The target is an LpdD-like chaperone-like domain-containing protein from Hungatella.

Target sequence: MFEELMDFTMTGHGVSVQFRVLRMGTDCLVLAAGGDTGHIGAIAFGDRDECLSNAREGHREGVVTELIYRELESVVPGGLAVLAGIHVDGITKEQITGVIALCEEGAHRIAAGLRQDQKEEKGGNQNG

Starting minibinder: NLSDEEIRRDYRRALAKLKAAAAEAKRTGDWEAAGKKYLGVSAKDAIYLKRFYQNIAEWFGAEGYSDDDLAFQRTAARMLSLTPEQLRQ

The predicted pose of the binder on its target:
């Protein structure tokens, strides 16, 4: 079983990226979808020790799946999977930099949310 | 805001540090020492920064933008954790 922790959209630089975060026990799944349409172009998957990273041919989302993974791996106690699909027809250089910036900001927001969730779990058992 | 010349200077400095780390790591097999010496980061972070740089260069290139493009150079410098303040050292 799993629980959806977060669902939010970052917008700016002529693009939007939606983030969804699911908890699966000690593991975490992050989905990032954006631009004109959502799809799955890349994955970063592993734990704190190892990360396997791959992208479908012609897809550049590996840049952001790896960025998000790097930002979150210290916050997730178990396994972490980050999938991304971000497509903009005729993407401009400003939109490329924007996608990267939005995914950085989104990852920071997700990290903060995961840290808060962990504090509430531990703080809810106040016997000390 | 930084001028165009300041952005290009920051980029060249950041890229030179990354290339020096990668060249030393290739010669010695020791990313920990190379990353610390040239970039001030762990082996894991240094390897990540090298891969990130390669991936954004490929992305911009696939869309017809060269590594001379100012937007590319600004992004590369920032993501290497080399802001203008960090580069003044």
């Amino acid at each position: 079983m799993f629980e959806e922790l977060m669902d939010f959209t970052m917008t700016g630089h002529g693009v939007s990226v939606q983030f969804r975060v699911l908890r699966m026990g000690t593991d975490c799944l992050v989905l990032a979808a954006g631009g004109d349409t959502g799809h799955i172009g890349a994955i970063a998957f592993g734990d704190r020790d190892e990360c396997l990273s791959n992208a479908r041919e012609g897809h550049r989302e590996g840049v952001v799946t790896e960025l998000i993974y790097r930002e979150l791996e210290s916050v997730v106690p178990g396994g972490l999977a980050v999938l991304a699909g971000i497509h903009v027809d005729g993407i401009t250089k400003e939109q490329i930099t924007g996608v990267i910036a939005l995914c950085e900001e989104g990852a920071h927001r997700i990290a903060a949310g995961l840290r808060q969730d962990q504090k509430e779990e531990k703080g809810g058992n106040q016997n000390g | 805001n930084l001028s165009d010349e300041e952005i290009r200077r920051d980029y060249r400095r950041a890229l030179a540090k990354l290339k020096a780390a990668a060249a030393e790591a290739k010669r010695t097999g020791d990313w920990e020492a190379a990353g610390k010496k040239y970039l001030g980061v762990s082996a894991k972070d240094a390897i990540y920064l090298k891969r990130f740089y390669q991936n954004i260069a490929e992305w911009f290139g696939a869309e017809g933008y060269s590594d001379d493009d100012l937007a590319f150079q600004r992004t590369a410098a920032r993501m290497l954790s080399l802001t203008p303040e960090q580069l003044r050292q």

Every structure and outcome here is a computer prediction, not an experimental measurement.

The starting design is the initial reference, and the first candidate changes it by Y65E and R78L. Binder Y65 rests against target T92 and K93, while binder R78 forms a salt bridge with target E104. The pair is predicted to be strongly deleterious, and the binder can no longer be placed reliably. Losing the aromatic contact, the ion pair or both could be responsible.

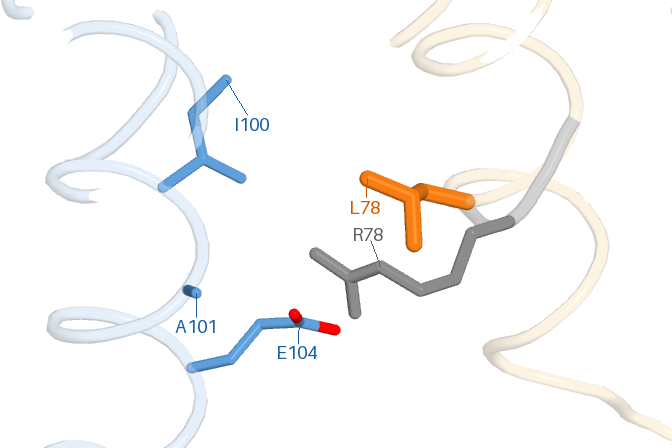
R78L near target I100, A101 and E104, overlaid on the earlier design's pose, with the old side chain gray, the new one orange and target residues blue. These views use one predicted model apiece and draw its polar contacts as dashes; the description keeps to bonds found in a majority of the models.

M79Y replaces a helix 4 methionine that only grazes target L67 and E104. This candidate scores above the reference and takes its place. The tyrosine lies against target I100 and E104 and hydrogen-bonds to the latter. A ring tipped with a hydroxyl probably suits this spot, where a nonpolar side chain neighbors an acidic one.

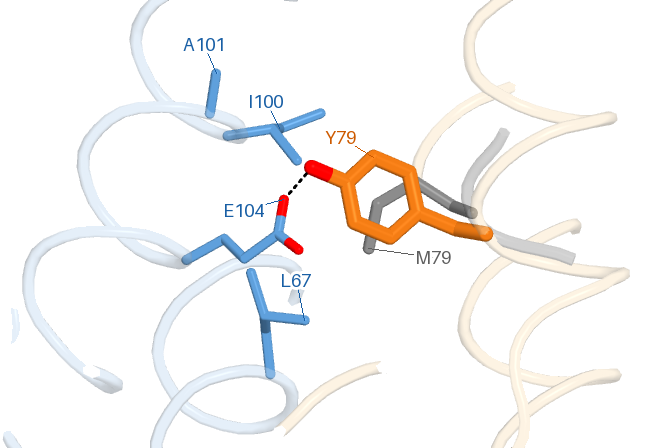
M79Y with target L67, I100, A101 and E104.

R51Q removes a helix 3 arginine that leans on target E66 and pairs with its charge. The change is predicted to be neutral and is not kept. Glutamine hardly reaches E66, so this salt bridge appears dispensable, perhaps because surface ion pairs compete with water.

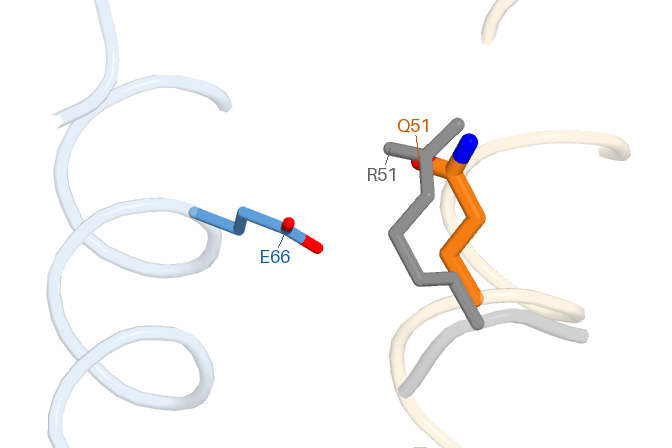
R51Q with target E66.

Y79E exchanges the tyrosine that contacts target I100 and E104 for glutamate. The result is a large predicted loss, with no dependable binding pose. Glutamate would cover I100 poorly and bring a negative charge close to E104, a likely reason for the loss.

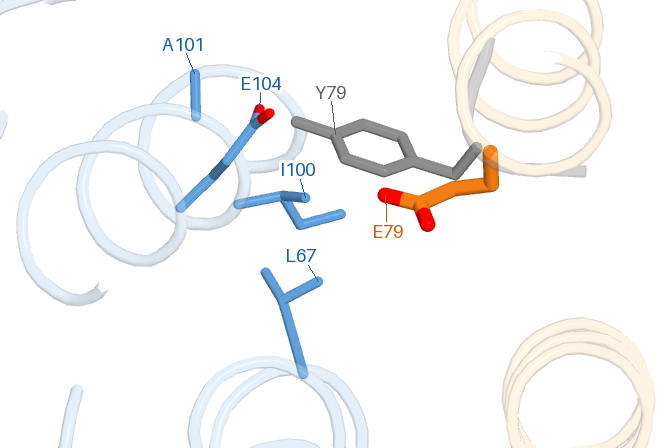
Y79E overlaid on the earlier design's pose, with target L67, I100, A101 and E104.

L49E alters a helix 3 leucine that has no consistent contact with the target. The candidate scores below the reference. The glutamate does form a salt bridge with target R70, but binder R51 stops packing against target E66. Binder D45 already pairs with R70, so a second acid may add little while disturbing its neighbors.

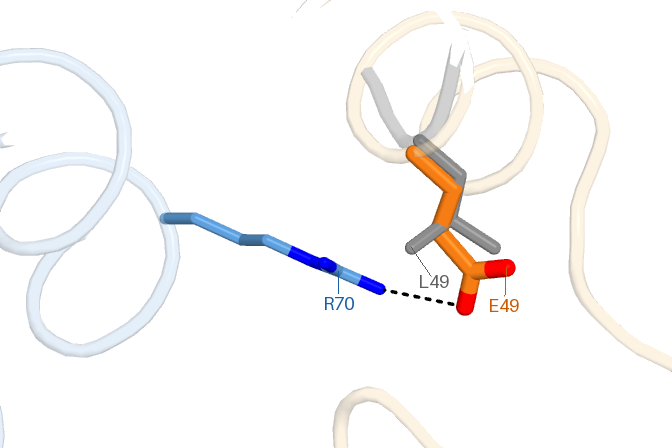
L49E with target R70.

N55R and L82K come together. Binder N55 sits against target V63, and L82, in a binder loop, only brushes target E104. The combination is predicted to be beneficial and becomes the reference. R55 stretches along target G62 and V63 and forms a salt bridge with E66, while K82 pairs with target E104. Binder Y65 also gains a hydrogen bond to the backbone of target K93. Both changes offer positive charge to acidic residues, which plausibly helps, though their shares cannot be separated.

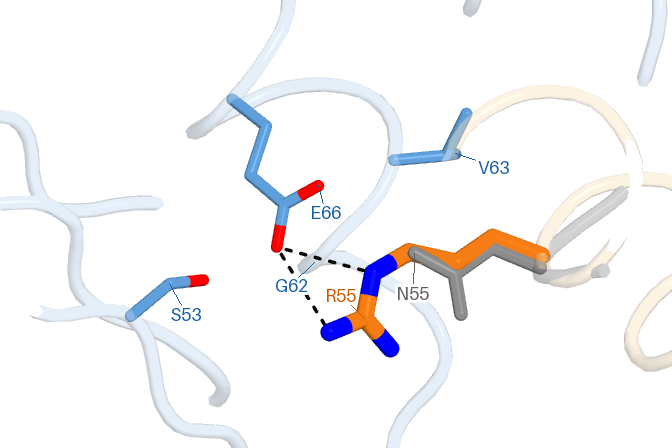
N55R with target S53, G62, V63 and E66.

The next candidate carries Y48F and R51K. Binder Y48 lies across target E66, L67 and R70, and binder R51 pairs with E66. Together they give a predicted loss. Phenylalanine touches the same residues and lysine keeps the salt bridge, so the contacts do not explain the decline.

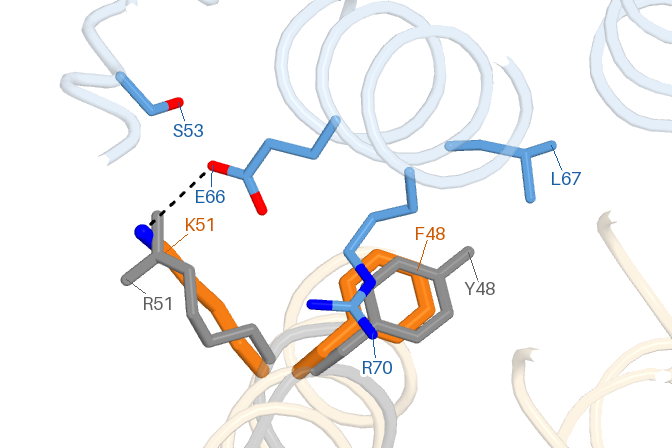
Y48F and R51K with target S53, E66, L67 and R70.

Y48F is then combined with D45E, which lengthens the aspartate paired with target R70. This candidate scores about level with the reference, which stays. The salt bridge and the ring's contacts both persist, suggesting that the hydroxyl of binder Y48 is not essential. Elsewhere, binder R88 pairs with target E71 and meets H108, but also approaches the like charge of target R115.

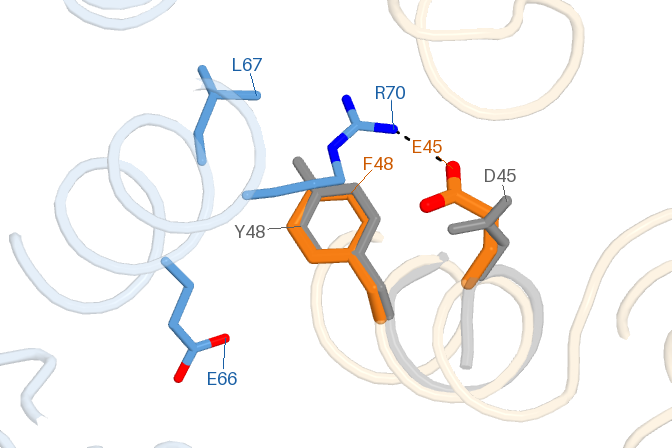
Y48F and D45E with target E66, L67 and R70.

D45E appears again, now with A62S. Binder D45 pairs with target R70, and binder A62 makes glancing contact with target R60. The pair is predicted to be deleterious. E45 keeps the salt bridge, but S62 has no lasting target contact, and binder Y65 loses its hydrogen bond to target K93, although some contacts form elsewhere. Serine favors helices less than alanine does and may unsettle this end of helix 3.

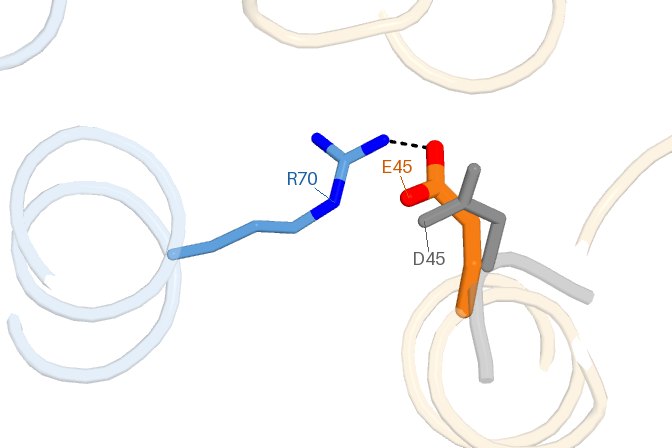
D45E with target R70.

E58D and L87D alter two binder residues at the fringe of the interface: E58 just reaches target R60, and L87 skims target R70 and E71. The candidate scores far below the reference. D58 gains a salt bridge with R60, but D87 sits near the negative charge of E71, and binder E63 leaves target I91 and I96. Repulsion at position 87 is a plausible cause, though neither change is tested alone.

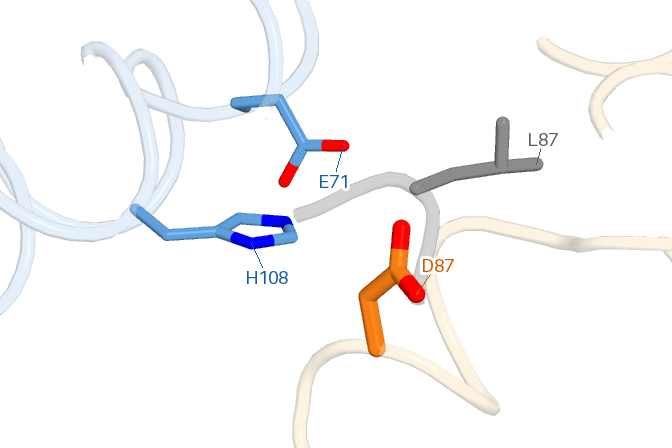
L87D with target E71 and H108, the old binder overlaid on the new pose.

Q54R is paired with Y79M. Binder Q54 makes no regular target contact, whereas Y79 now touches target L67, I100 and E104, with its hydrogen bond to E104. The predicted effect is neutral, and the reference stands. R54 also stays clear of the target, and M79 packs only against L67. New hydrogen bonds from binder R55 to target S53 and the G62 backbone may offset the missing tyrosine.

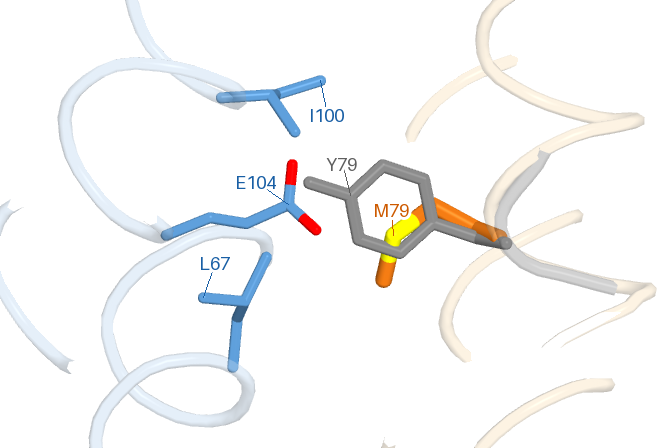
Y79M with target L67, I100 and E104.

Y48F with Y79M replaces both the tyrosine over target E66, L67 and R70 and the one bonded to target E104. This candidate scores on a par with the reference and is set aside. F48 retains L67 and R70, M79 scarcely meets E104, and the backbone of binder Q89 gains a hydrogen bond to target H108. Tyrosine's earlier advantage at position 79 seems to depend on context, perhaps mattering less once R55 and K82 are present.

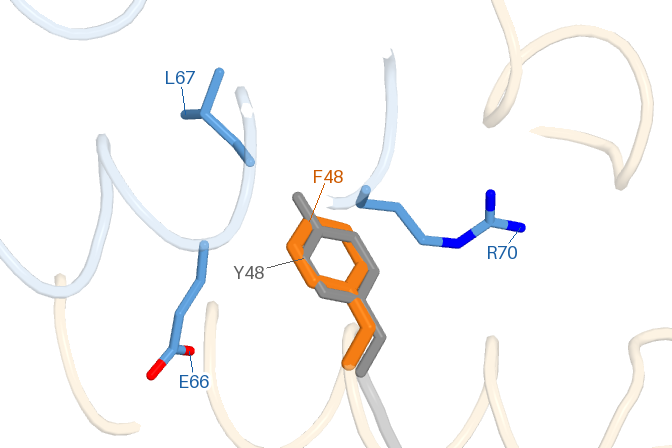
Y48F with target E66, L67 and R70.

D45E is next made alone, again replacing the acidic partner of target R70. It is predicted to be neutral and is not adopted. The longer side chain keeps the salt bridge and adds packing against R70, so either acid appears to serve. This points to A62S, alone or in combination, as the source of that pair's earlier loss.

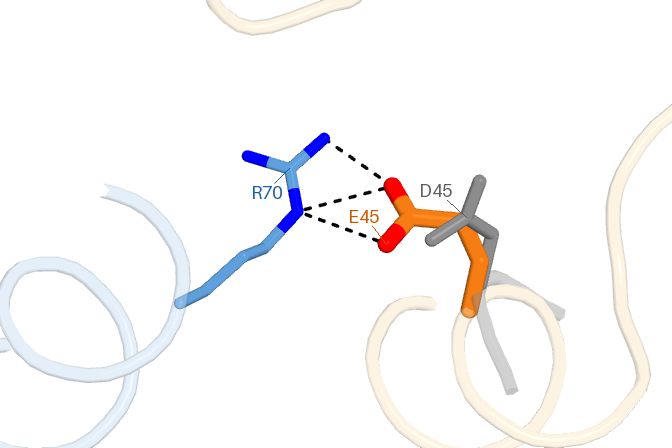
D45E with target R70.

K44N and Y79L are made together. Binder K44 hydrogen-bonds to the backbone of target R48, pairs with E73 and lies against the similarly charged R70, while binder Y79 contacts target L67, I100 and E104. A large predicted loss follows. N44 merely grazes R70, L79 hardly reaches I100 or E104, and binder Y48 slips off L67 as binder F52 meets it. Since methionine is tolerated at 79, losing the lysine's reach and charge may be the greater cost, but branched leucine could also fit poorly.

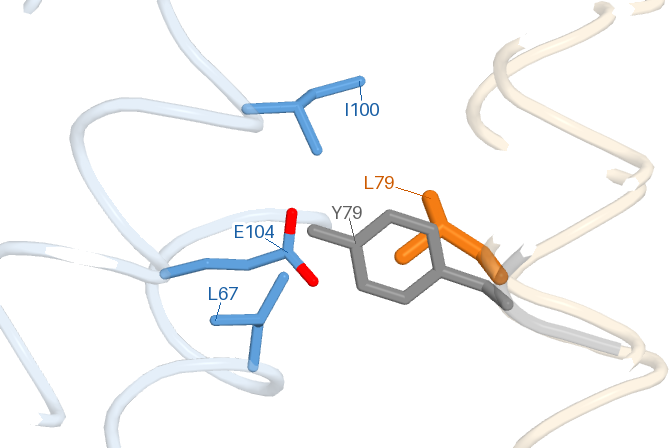
Y79L with target L67, I100 and E104.

K26E, in helix 1, and L49R, in helix 3, replace binder residues with no stable target contact. The candidate scores above the reference and succeeds it. Neither new side chain engages the target steadily. Instead, binder I56 and T75 pack against target I100 and binder P84 meets target E71, while binder A71 leaves target K93. The benefit is probably indirect, perhaps through the way the binder's helices settle, and cannot be assigned to either change.

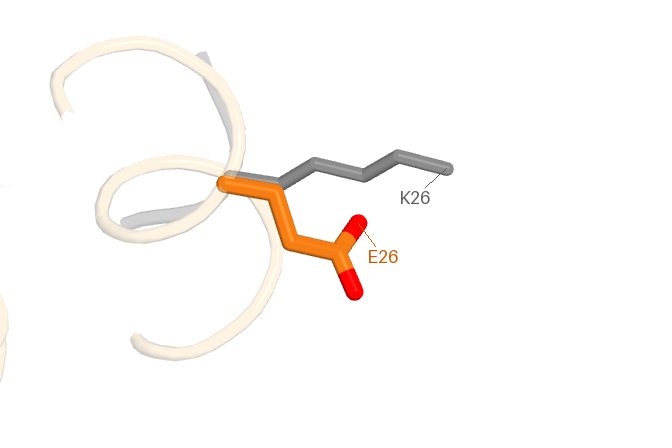
K26E, with no target residue near enough to be drawn.

A22V accompanies R51K. Binder A22 has no persistent target contact, and binder R51 rests on and pairs with target E66. The outcome is predicted to be neutral, so neither is kept. V22 stays out of the interface, K51 preserves the salt bridge, and binder Y65 adds contact with target I96. Lysine thus seems acceptable at 51 in this setting, despite the earlier loss alongside Y48F.

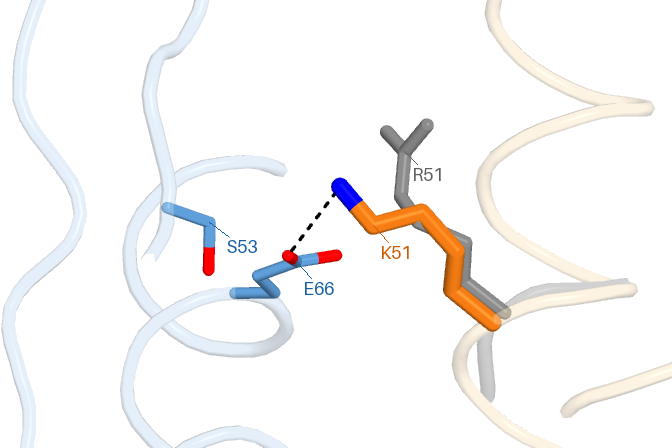
R51K with target S53 and E66.

The best design overall carries K26E, L49R, N55R, M79Y and L82K. It scores far above the start, and its interface is predicted with confidence.

Final sequence: NLSDEEIRRDYRRALAKLKAAAAEAERTGDWEAAGKKYLGVSAKDAIYRKRFYQRIAEWFGAEGYSDDDLAFQRTAARYLSKTPEQLRQ

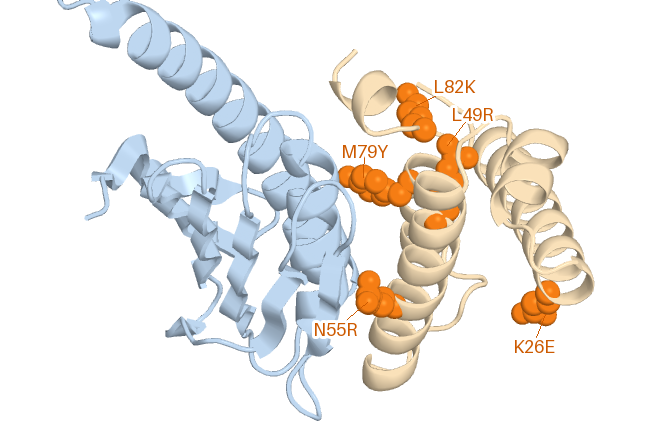
The final complex, with the target pale blue, the binder pale orange and side chains that differ from the start as orange spheres.

The predictions favor a binder that covers the target's nonpolar V63, L67, I96, V99 and I100 with large, mostly aromatic side chains. Binder Y48, F52, I56, W59, F60 and Y79 do this, although F52, I56, W59 and F60 are never varied. Tyrosine at 79 also hydrogen-bonds to target E104, while methionine there, or phenylalanine at 48, can be tolerated in some combinations.

Around this core, the predictions favor complementary charge: long basic side chains at binder 44, 55 and 78 for target E73, E66 and E104, and acids at binder 45 and 69 for target R70 and K93. Binder Y65 supports the same K93 region. Position 51 is permissive, and K82, though carried forward, does not keep its salt bridge in the final model.

The changes to avoid, by these predictions, are acids at binder 79 and 49, probably an acid at 87 or serine at 62, and the joint replacement of Y65 and R78 or of K44 and Y79. An extra salt bridge is not enough to promise a predicted gain, particularly when existing packing is lost.